Fitting a nanobody to holo-[acyl-carrier-protein] synthase

A protein surface that mixes charged groups, exposed backbone and hydrophobic side chains poses an awkward chemical problem. A binder gains by covering the greasy parts, but every polar group it buries along the way loses its water and needs a new partner. The site considered here, on holo-[acyl-carrier-protein] synthase from Bacillaceae, was such a surface, with carboxylates, leucines, a tyrosine and a lysine spread over helices, strands and loops.

The target sequence was: MIKGIGVDIIELKRIEKIIQRKPRFLNRILSDAEMTLYNQLPSSKRKIEFLAGRFAAKEAYSKAEGTGIGVHHSFQSIEILRGASGQPLIYREGKLKENVHLSISHSEAYAIAQVVIEHSLQ

The starting binder, a nanobody of 118 residues, was: EVQLLESGGGEVQPGGSLRLSCAASGFTLSEYATHWYRQAPGKQREWVSTIYSDGETIYAESVKGRFTISRDNAKNTLYLQMSSLRAEDTAVYYCARYDTDPPGTKVWGQGTLVTVKP

All structures were generated by modelling, and the effects on binding were predicted from them rather than measured. Residues are numbered sequentially along each chain, not by an antibody scheme. Each mutant carried a single mutation and was compared with its parent, the best design up to that point.

In the starting model, the nanobody used its framework as well as its three binding loops, the CDRs. Framework residues Tyr37, Trp47 and Glu61 met the target helix that includes Asp32 and Gln40. CDR2 lay against the target's strand residues Glu79, Leu81 and Tyr91, CDR1 made a backbone hydrogen bond with target Gly94, and CDR3 reached target Gln76, Ser77 and Glu93.

Gly104Thr, in CDR3, was predicted to be highly damaging. The glycine had only grazed target Glu93, and with threonine the nanobody could not be placed reliably on the target. So faint a contact does not explain the loss, but a side chain that branches next to the backbone may have crowded the interface or changed the loop's shape. The starting design remained the parent.

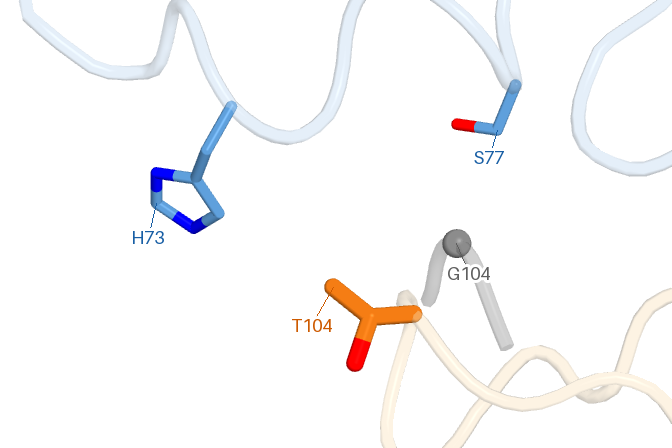
Gly104Thr is laid onto the parent's pose near target His73 and Ser77, with the old side chain in gray, the new one in orange and target residues in blue. The close-ups each come from a single predicted structure, whose polar contacts are dashed; the discussion ignores those that don't recur across predictions.

With Glu56Ile, in CDR2, computed binding went up. The glutamate had no lasting partner on the target, whereas the isoleucine lightly touched target Tyr91, and elsewhere binder Tyr37 settled against target Asp32. These were modest additions, so part of the benefit may have come from removing an unpaired charge near a hydrophobic patch. This mutant became the parent.

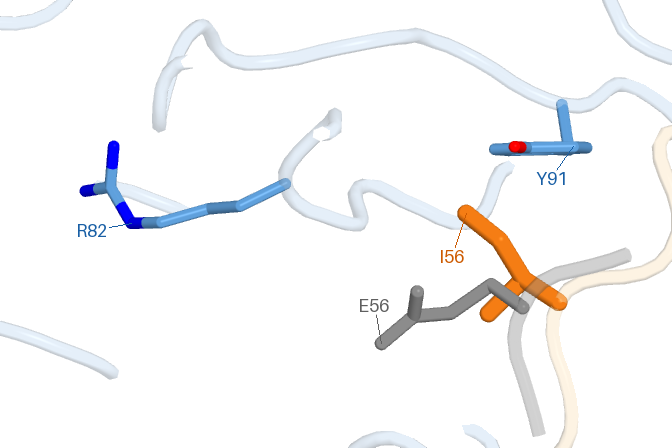
Glu56Ile is shown with target Arg82 and Tyr91.

The CDR2 mutant Ser53Arg was expected to be a much weaker binder. Serine had made a hydrogen bond to the backbone of target Leu96, and the arginine version gave no dependable model of the complex. A long, charged side chain probably could not fit where a small hydroxyl had approached the target's main chain. Serine was kept.

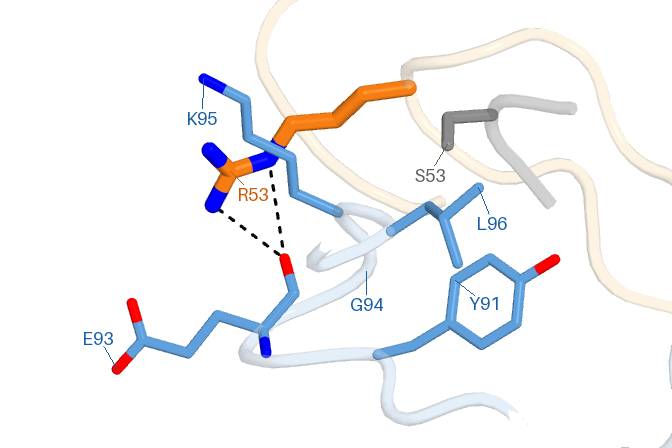
Ser53Arg is shown with target Tyr91 and the loop from Glu93 to Leu96.

Trp47Arg, in the framework, was predicted to be strongly deleterious. The tryptophan had rested against Asp32, Ala33 and Thr36 of the target helix, and without it the binding arrangement became uncertain. Arginine might look like a good partner for that aspartate, but its flexible chain was probably a poor substitute for a broad, flat ring. The parent was unchanged.

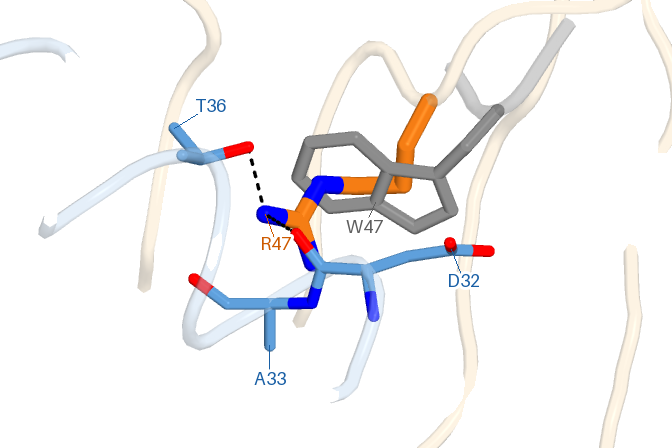
Trp47Arg appears beside target Asp32, Ala33 and Thr36.

Tyr52Trp, in CDR2, was predicted to be neutral. The tyrosine had formed a hydrogen bond with target Glu79 while lying against that residue and target Leu81, Tyr91 and Gly94. Tryptophan preserved all of this and also reached target Ala33. Both side chains combine a large aromatic face with a hydrogen bond donor, which may be why they were interchangeable. With no clear gain, tyrosine stayed.

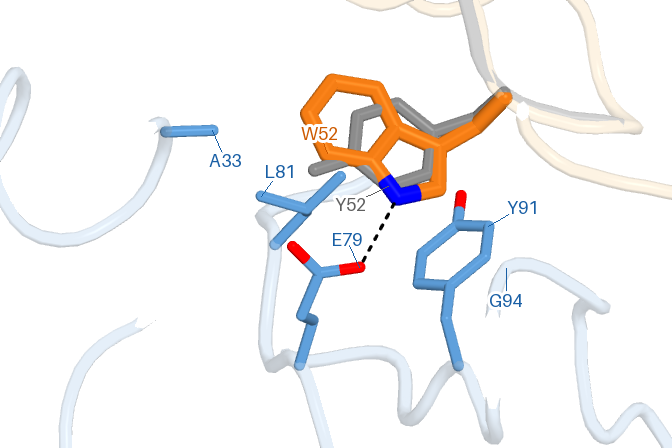
Tyr52Trp is shown among target Ala33, Glu79, Leu81, Tyr91 and Gly94.

Asp54Ala, also in CDR2, sent computed binding sharply up. The aspartate had made a hydrogen bond to target Tyr91 and leaned on both that ring and target Leu96. Alanine bonded to Tyr91 through its backbone instead, and neighboring binder Ser53 switched its hydrogen bond from the Leu96 backbone to Tyr91. Binder Tyr32 gained contact with target Lys95 and binder Tyr52 with target Ala33, while binder Tyr37 lost its packing against target Asp32.

A carboxylate is costly to strip of water, and the aspartate's hydrogen bond may not have repaid that cost. Removing it seems also to have let the loop settle differently around the target tyrosine. Ala54 was carried forward with Ile56.

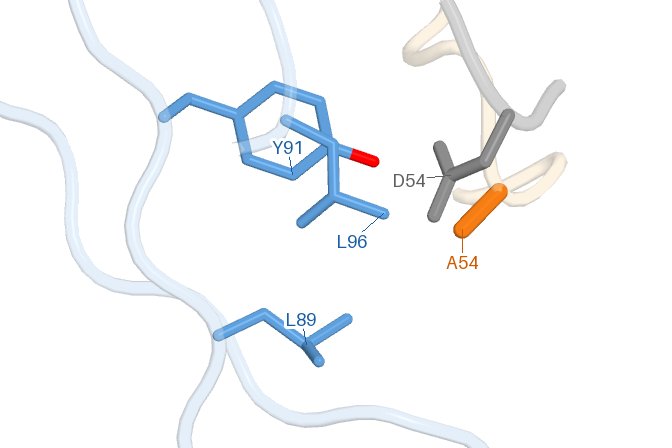
Asp54Ala is shown with target Leu89, Tyr91 and Leu96.

Thr34Met, in CDR1, left computed binding about where it was. Neither threonine nor methionine made a persistent contact with the target, so the larger, greasier side chain apparently had nothing to add to the interface. It was not adopted.

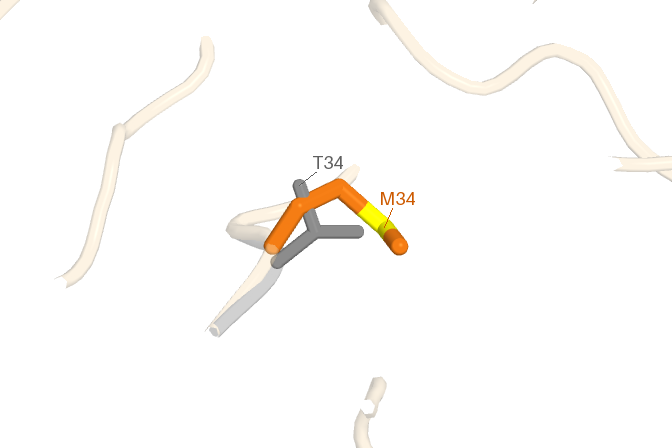
Thr34Met is shown with no target residue close enough to be drawn.

Ser53Ala was expected to hurt badly. In this parent the serine donated or accepted a hydrogen bond with target Tyr91, whereas alanine merely brushed target Gly94. Binder Ala54 also lost its backbone bond to Tyr91, and binder Ile56 lost the contact it had by then formed with target Leu81. Since the mutation removed only a hydroxyl, that group probably helped hold this whole stretch of CDR2 in place. The parent kept its serine.

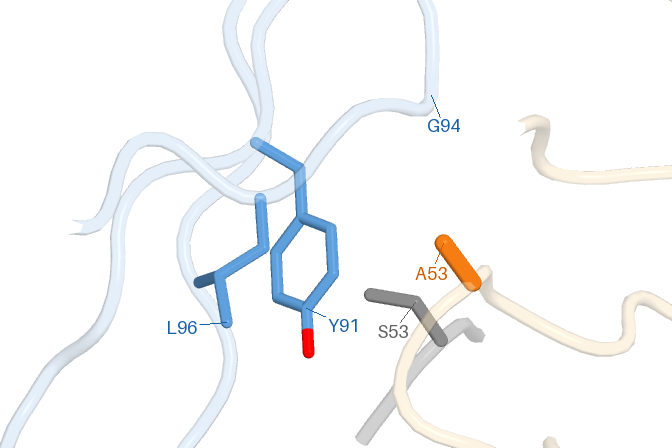
Ser53Ala appears with target Tyr91, Gly94 and Leu96.

In CDR3, Asp99Gln was predicted to be tolerated, with no real gain. Aspartate and glutamine each made only glancing contact with target Glu93. Removing a negative charge near a glutamate can relieve repulsion, but these residues were perhaps too loosely associated for it to matter. Aspartate was retained.

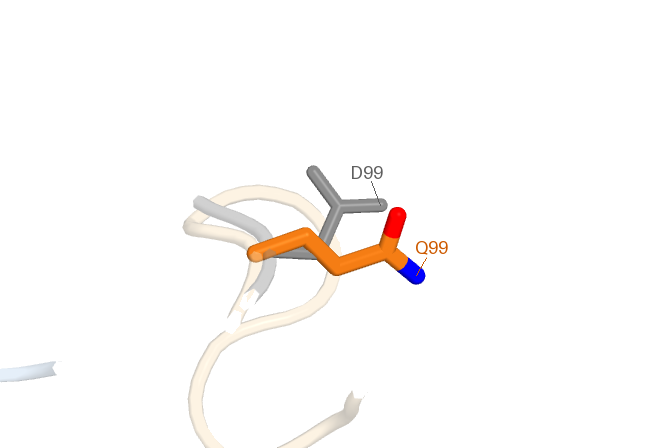
Asp99Gln is shown without target residues, none being near enough to draw.

Asp101Ser, in the same loop, was expected neither to help nor to hurt. The position had no stable contact with the target before or after the change, which suggests that its charge played little part in recognition. The mutation was left behind.

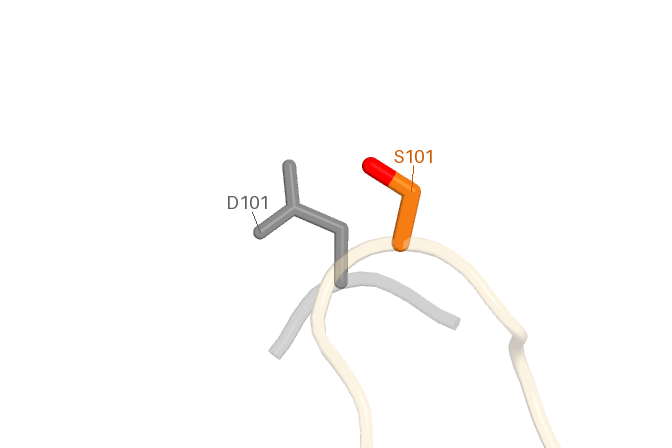
Asp101Ser is shown with no target residue in drawing range.

With Tyr52Asn, computed binding went down steeply. The tyrosine had covered target Ala33, Glu79, Leu81 and Tyr91 and made a hydrogen bond to Glu79. Of these, asparagine kept only the Tyr91 contact, and it bonded to the backbone of target Arg82 instead. The binder also lost the packing of its Ala33 against target Gly94, the bond from its Ala54 to target Tyr91 and the contact of its Ile56 with target Leu81.

Binder Glu31 did gain packing and a salt bridge with target Lys95, along with a backbone bond to target Leu96. These apparently could not make up for the missing ring, and tyrosine stayed.

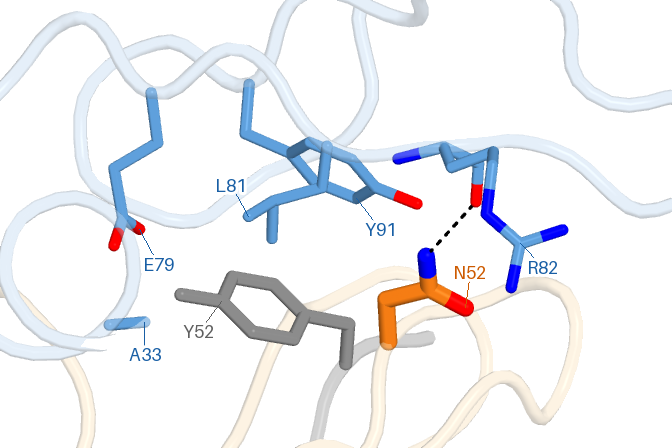
Tyr52Asn is shown among target Ala33, Glu79, Leu81, Arg82 and Tyr91.

The CDR3 mutant Tyr98Phe was expected to bind about as well as its parent. Both rings lay against target Ser77 and Glu93. The tyrosine's hydrogen bond to the backbone of target Gln76, present in the starting model, was already absent in this parent, so the hydroxyl seemed dispensable. The parent stood.

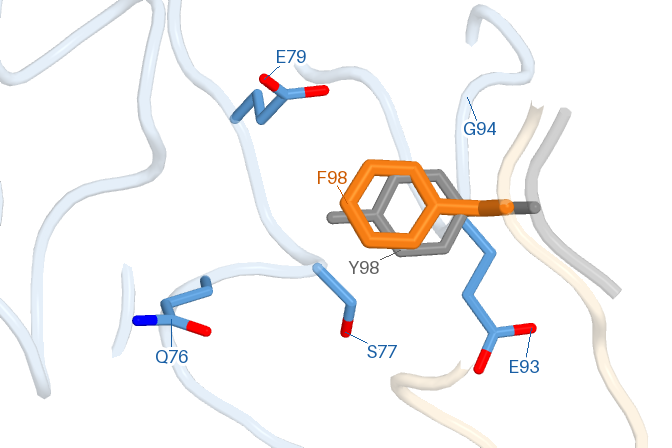
Tyr98Phe appears with target Gln76, Ser77, Glu79, Glu93 and Gly94.

Ser53Trp was predicted to be severely damaging. It replaced the hydroxyl that bonded to target Tyr91 with the bulkiest side chain available, and no convincing bound arrangement emerged. The likely cause was the lost hydrogen bond combined with a lack of room. The mutation was dropped.

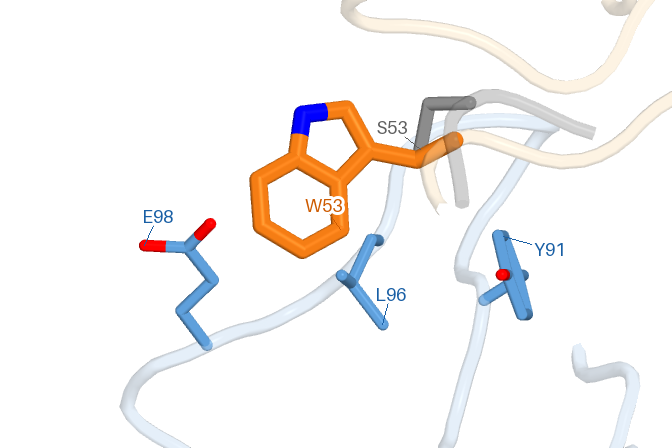
Ser53Trp is shown with target Tyr91, Leu96 and Glu98.

Tyr32Trp, in CDR1, was predicted to be beneficial. Like the tyrosine, the tryptophan lay against target Lys95, but now binder Glu31 formed a salt bridge with that lysine, and binder Ser53 added a backbone hydrogen bond to target Tyr91. Aromatic rings suit the long hydrocarbon stem of lysine, and the larger ring may have steadied it within reach of the glutamate. Trp32 joined Ala54 and Ile56 in the new parent.

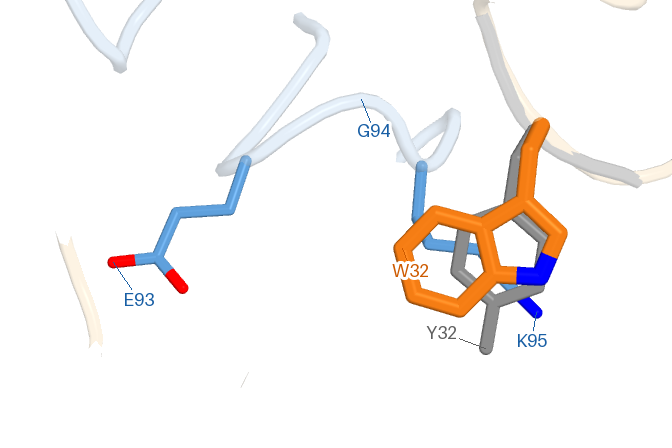
Tyr32Trp appears beside target Glu93, Gly94 and Lys95.

Tyr52Leu was expected to give a far weaker binder. The parent's tyrosine spanned target Glu79, Leu81 and Tyr91 and bonded to the glutamate, while the leucine mutant had no well-defined position on the target. Leucine is hydrophobic but has neither a flat face nor a donor, so greasiness alone appeared insufficient here. It was not kept.

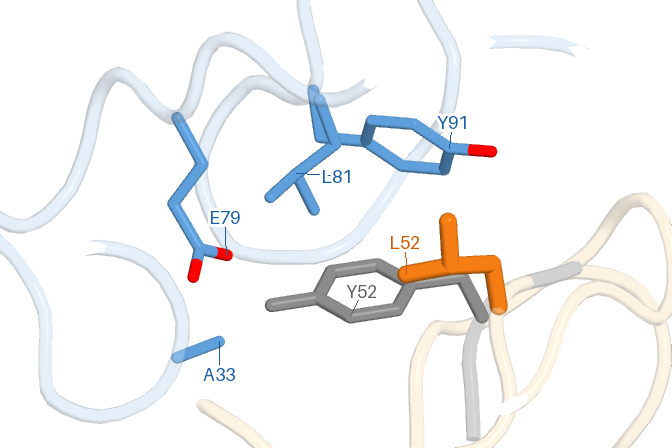
Tyr52Leu is shown with target Ala33, Glu79, Leu81 and Tyr91.

Gly104Ala made little difference to computed binding. In this parent the glycine backbone formed a hydrogen bond with target Glu93, which dwindled to a light touch with alanine. That bond was therefore probably not essential. Taken with the threonine mutant, although that had a different parent, the result suggested room for a methyl group but not for a branched side chain. Glycine remained.

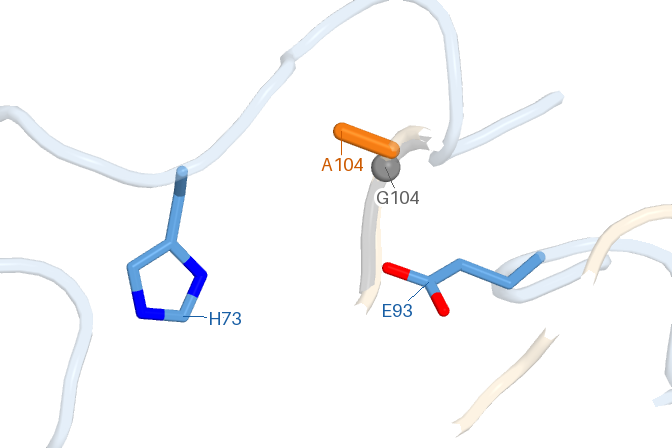
Gly104Ala is shown near target His73 and Glu93.

Tyr52His was predicted to be highly deleterious. The tyrosine's hydrogen bond to target Glu79 and its packing across target Glu79, Leu81 and Tyr91 gave way to a complex that could not be modelled with confidence. Histidine is aromatic and can donate a hydrogen bond, but it may have been too short and polar to cover the patch and reach the glutamate as tyrosine and tryptophan did. Tyrosine was retained.

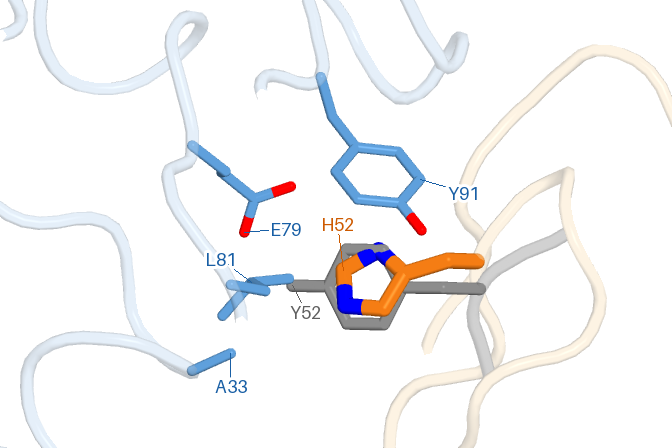
Tyr52His appears among target Ala33, Glu79, Leu81 and Tyr91.

With Ser53Val, computed binding went down a long way. Valine made nonpolar contact with target Tyr91 and Leu96, but the serine's side-chain and backbone hydrogen bonds to Tyr91 disappeared, as did the salt bridge between binder Glu31 and target Lys95. Extra packing seemed a poor trade for a well-placed hydroxyl, and the parent was kept.

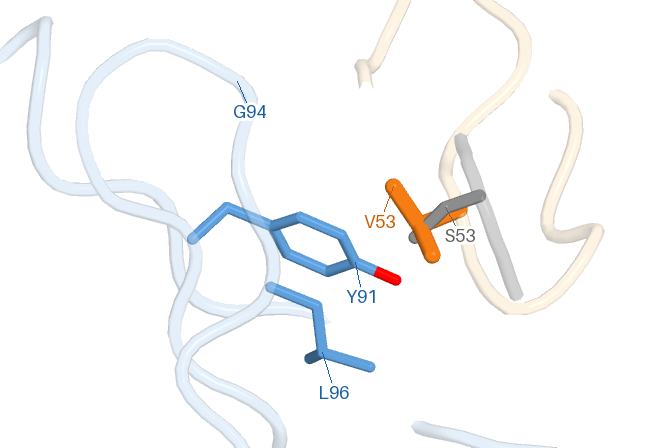
Ser53Val is shown with target Tyr91, Gly94 and Leu96.

The best design overall carried Tyr32Trp, Asp54Ala and Glu56Ile. It was expected to be a much stronger binder than the starting nanobody, and its interface was modelled with confidence.

Its sequence was: EVQLLESGGGEVQPGGSLRLSCAASGFTLSEWATHWYRQAPGKQREWVSTIYSAGITIYAESVKGRFTISRDNAKNTLYLQMSSLRAEDTAVYYCARYDTDPPGTKVWGQGTLVTVKP

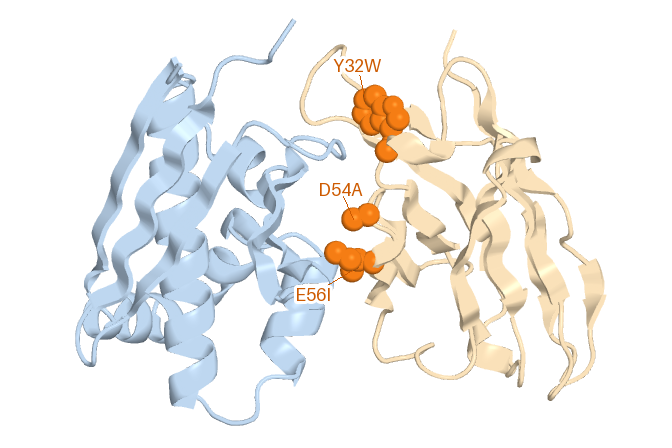
The whole final complex is shown with the target in pale blue, the binder in pale orange and the side chains that differ from the start as orange spheres.

Taken together, the predictions favored an interface built around CDR2 and the target's Glu79, Leu81 and Tyr91. Binder position 52 needed a large aromatic side chain with a hydrogen bond donor, either tyrosine or tryptophan. Position 53 did best with serine, small and able to bond to target Tyr91. Alanine at 54 and isoleucine at 56 were preferred to acidic residues. Beyond that loop, the predictions favored tryptophan at binder position 47 against the target helix, and tryptophan at 32 against target Lys95, with binder Glu31 supplying the opposite charge. In CDR3, either tyrosine or phenylalanine served at 98, and either glycine or alanine at 104.

The changes to avoid in the binder, on these predictions, were a smaller side chain at 52, added bulk or loss of the hydroxyl at 53, arginine at 47 and threonine at 104. The substitutions at 34, 99 and 101, which had little or no contact with the target, offered no computed advantage.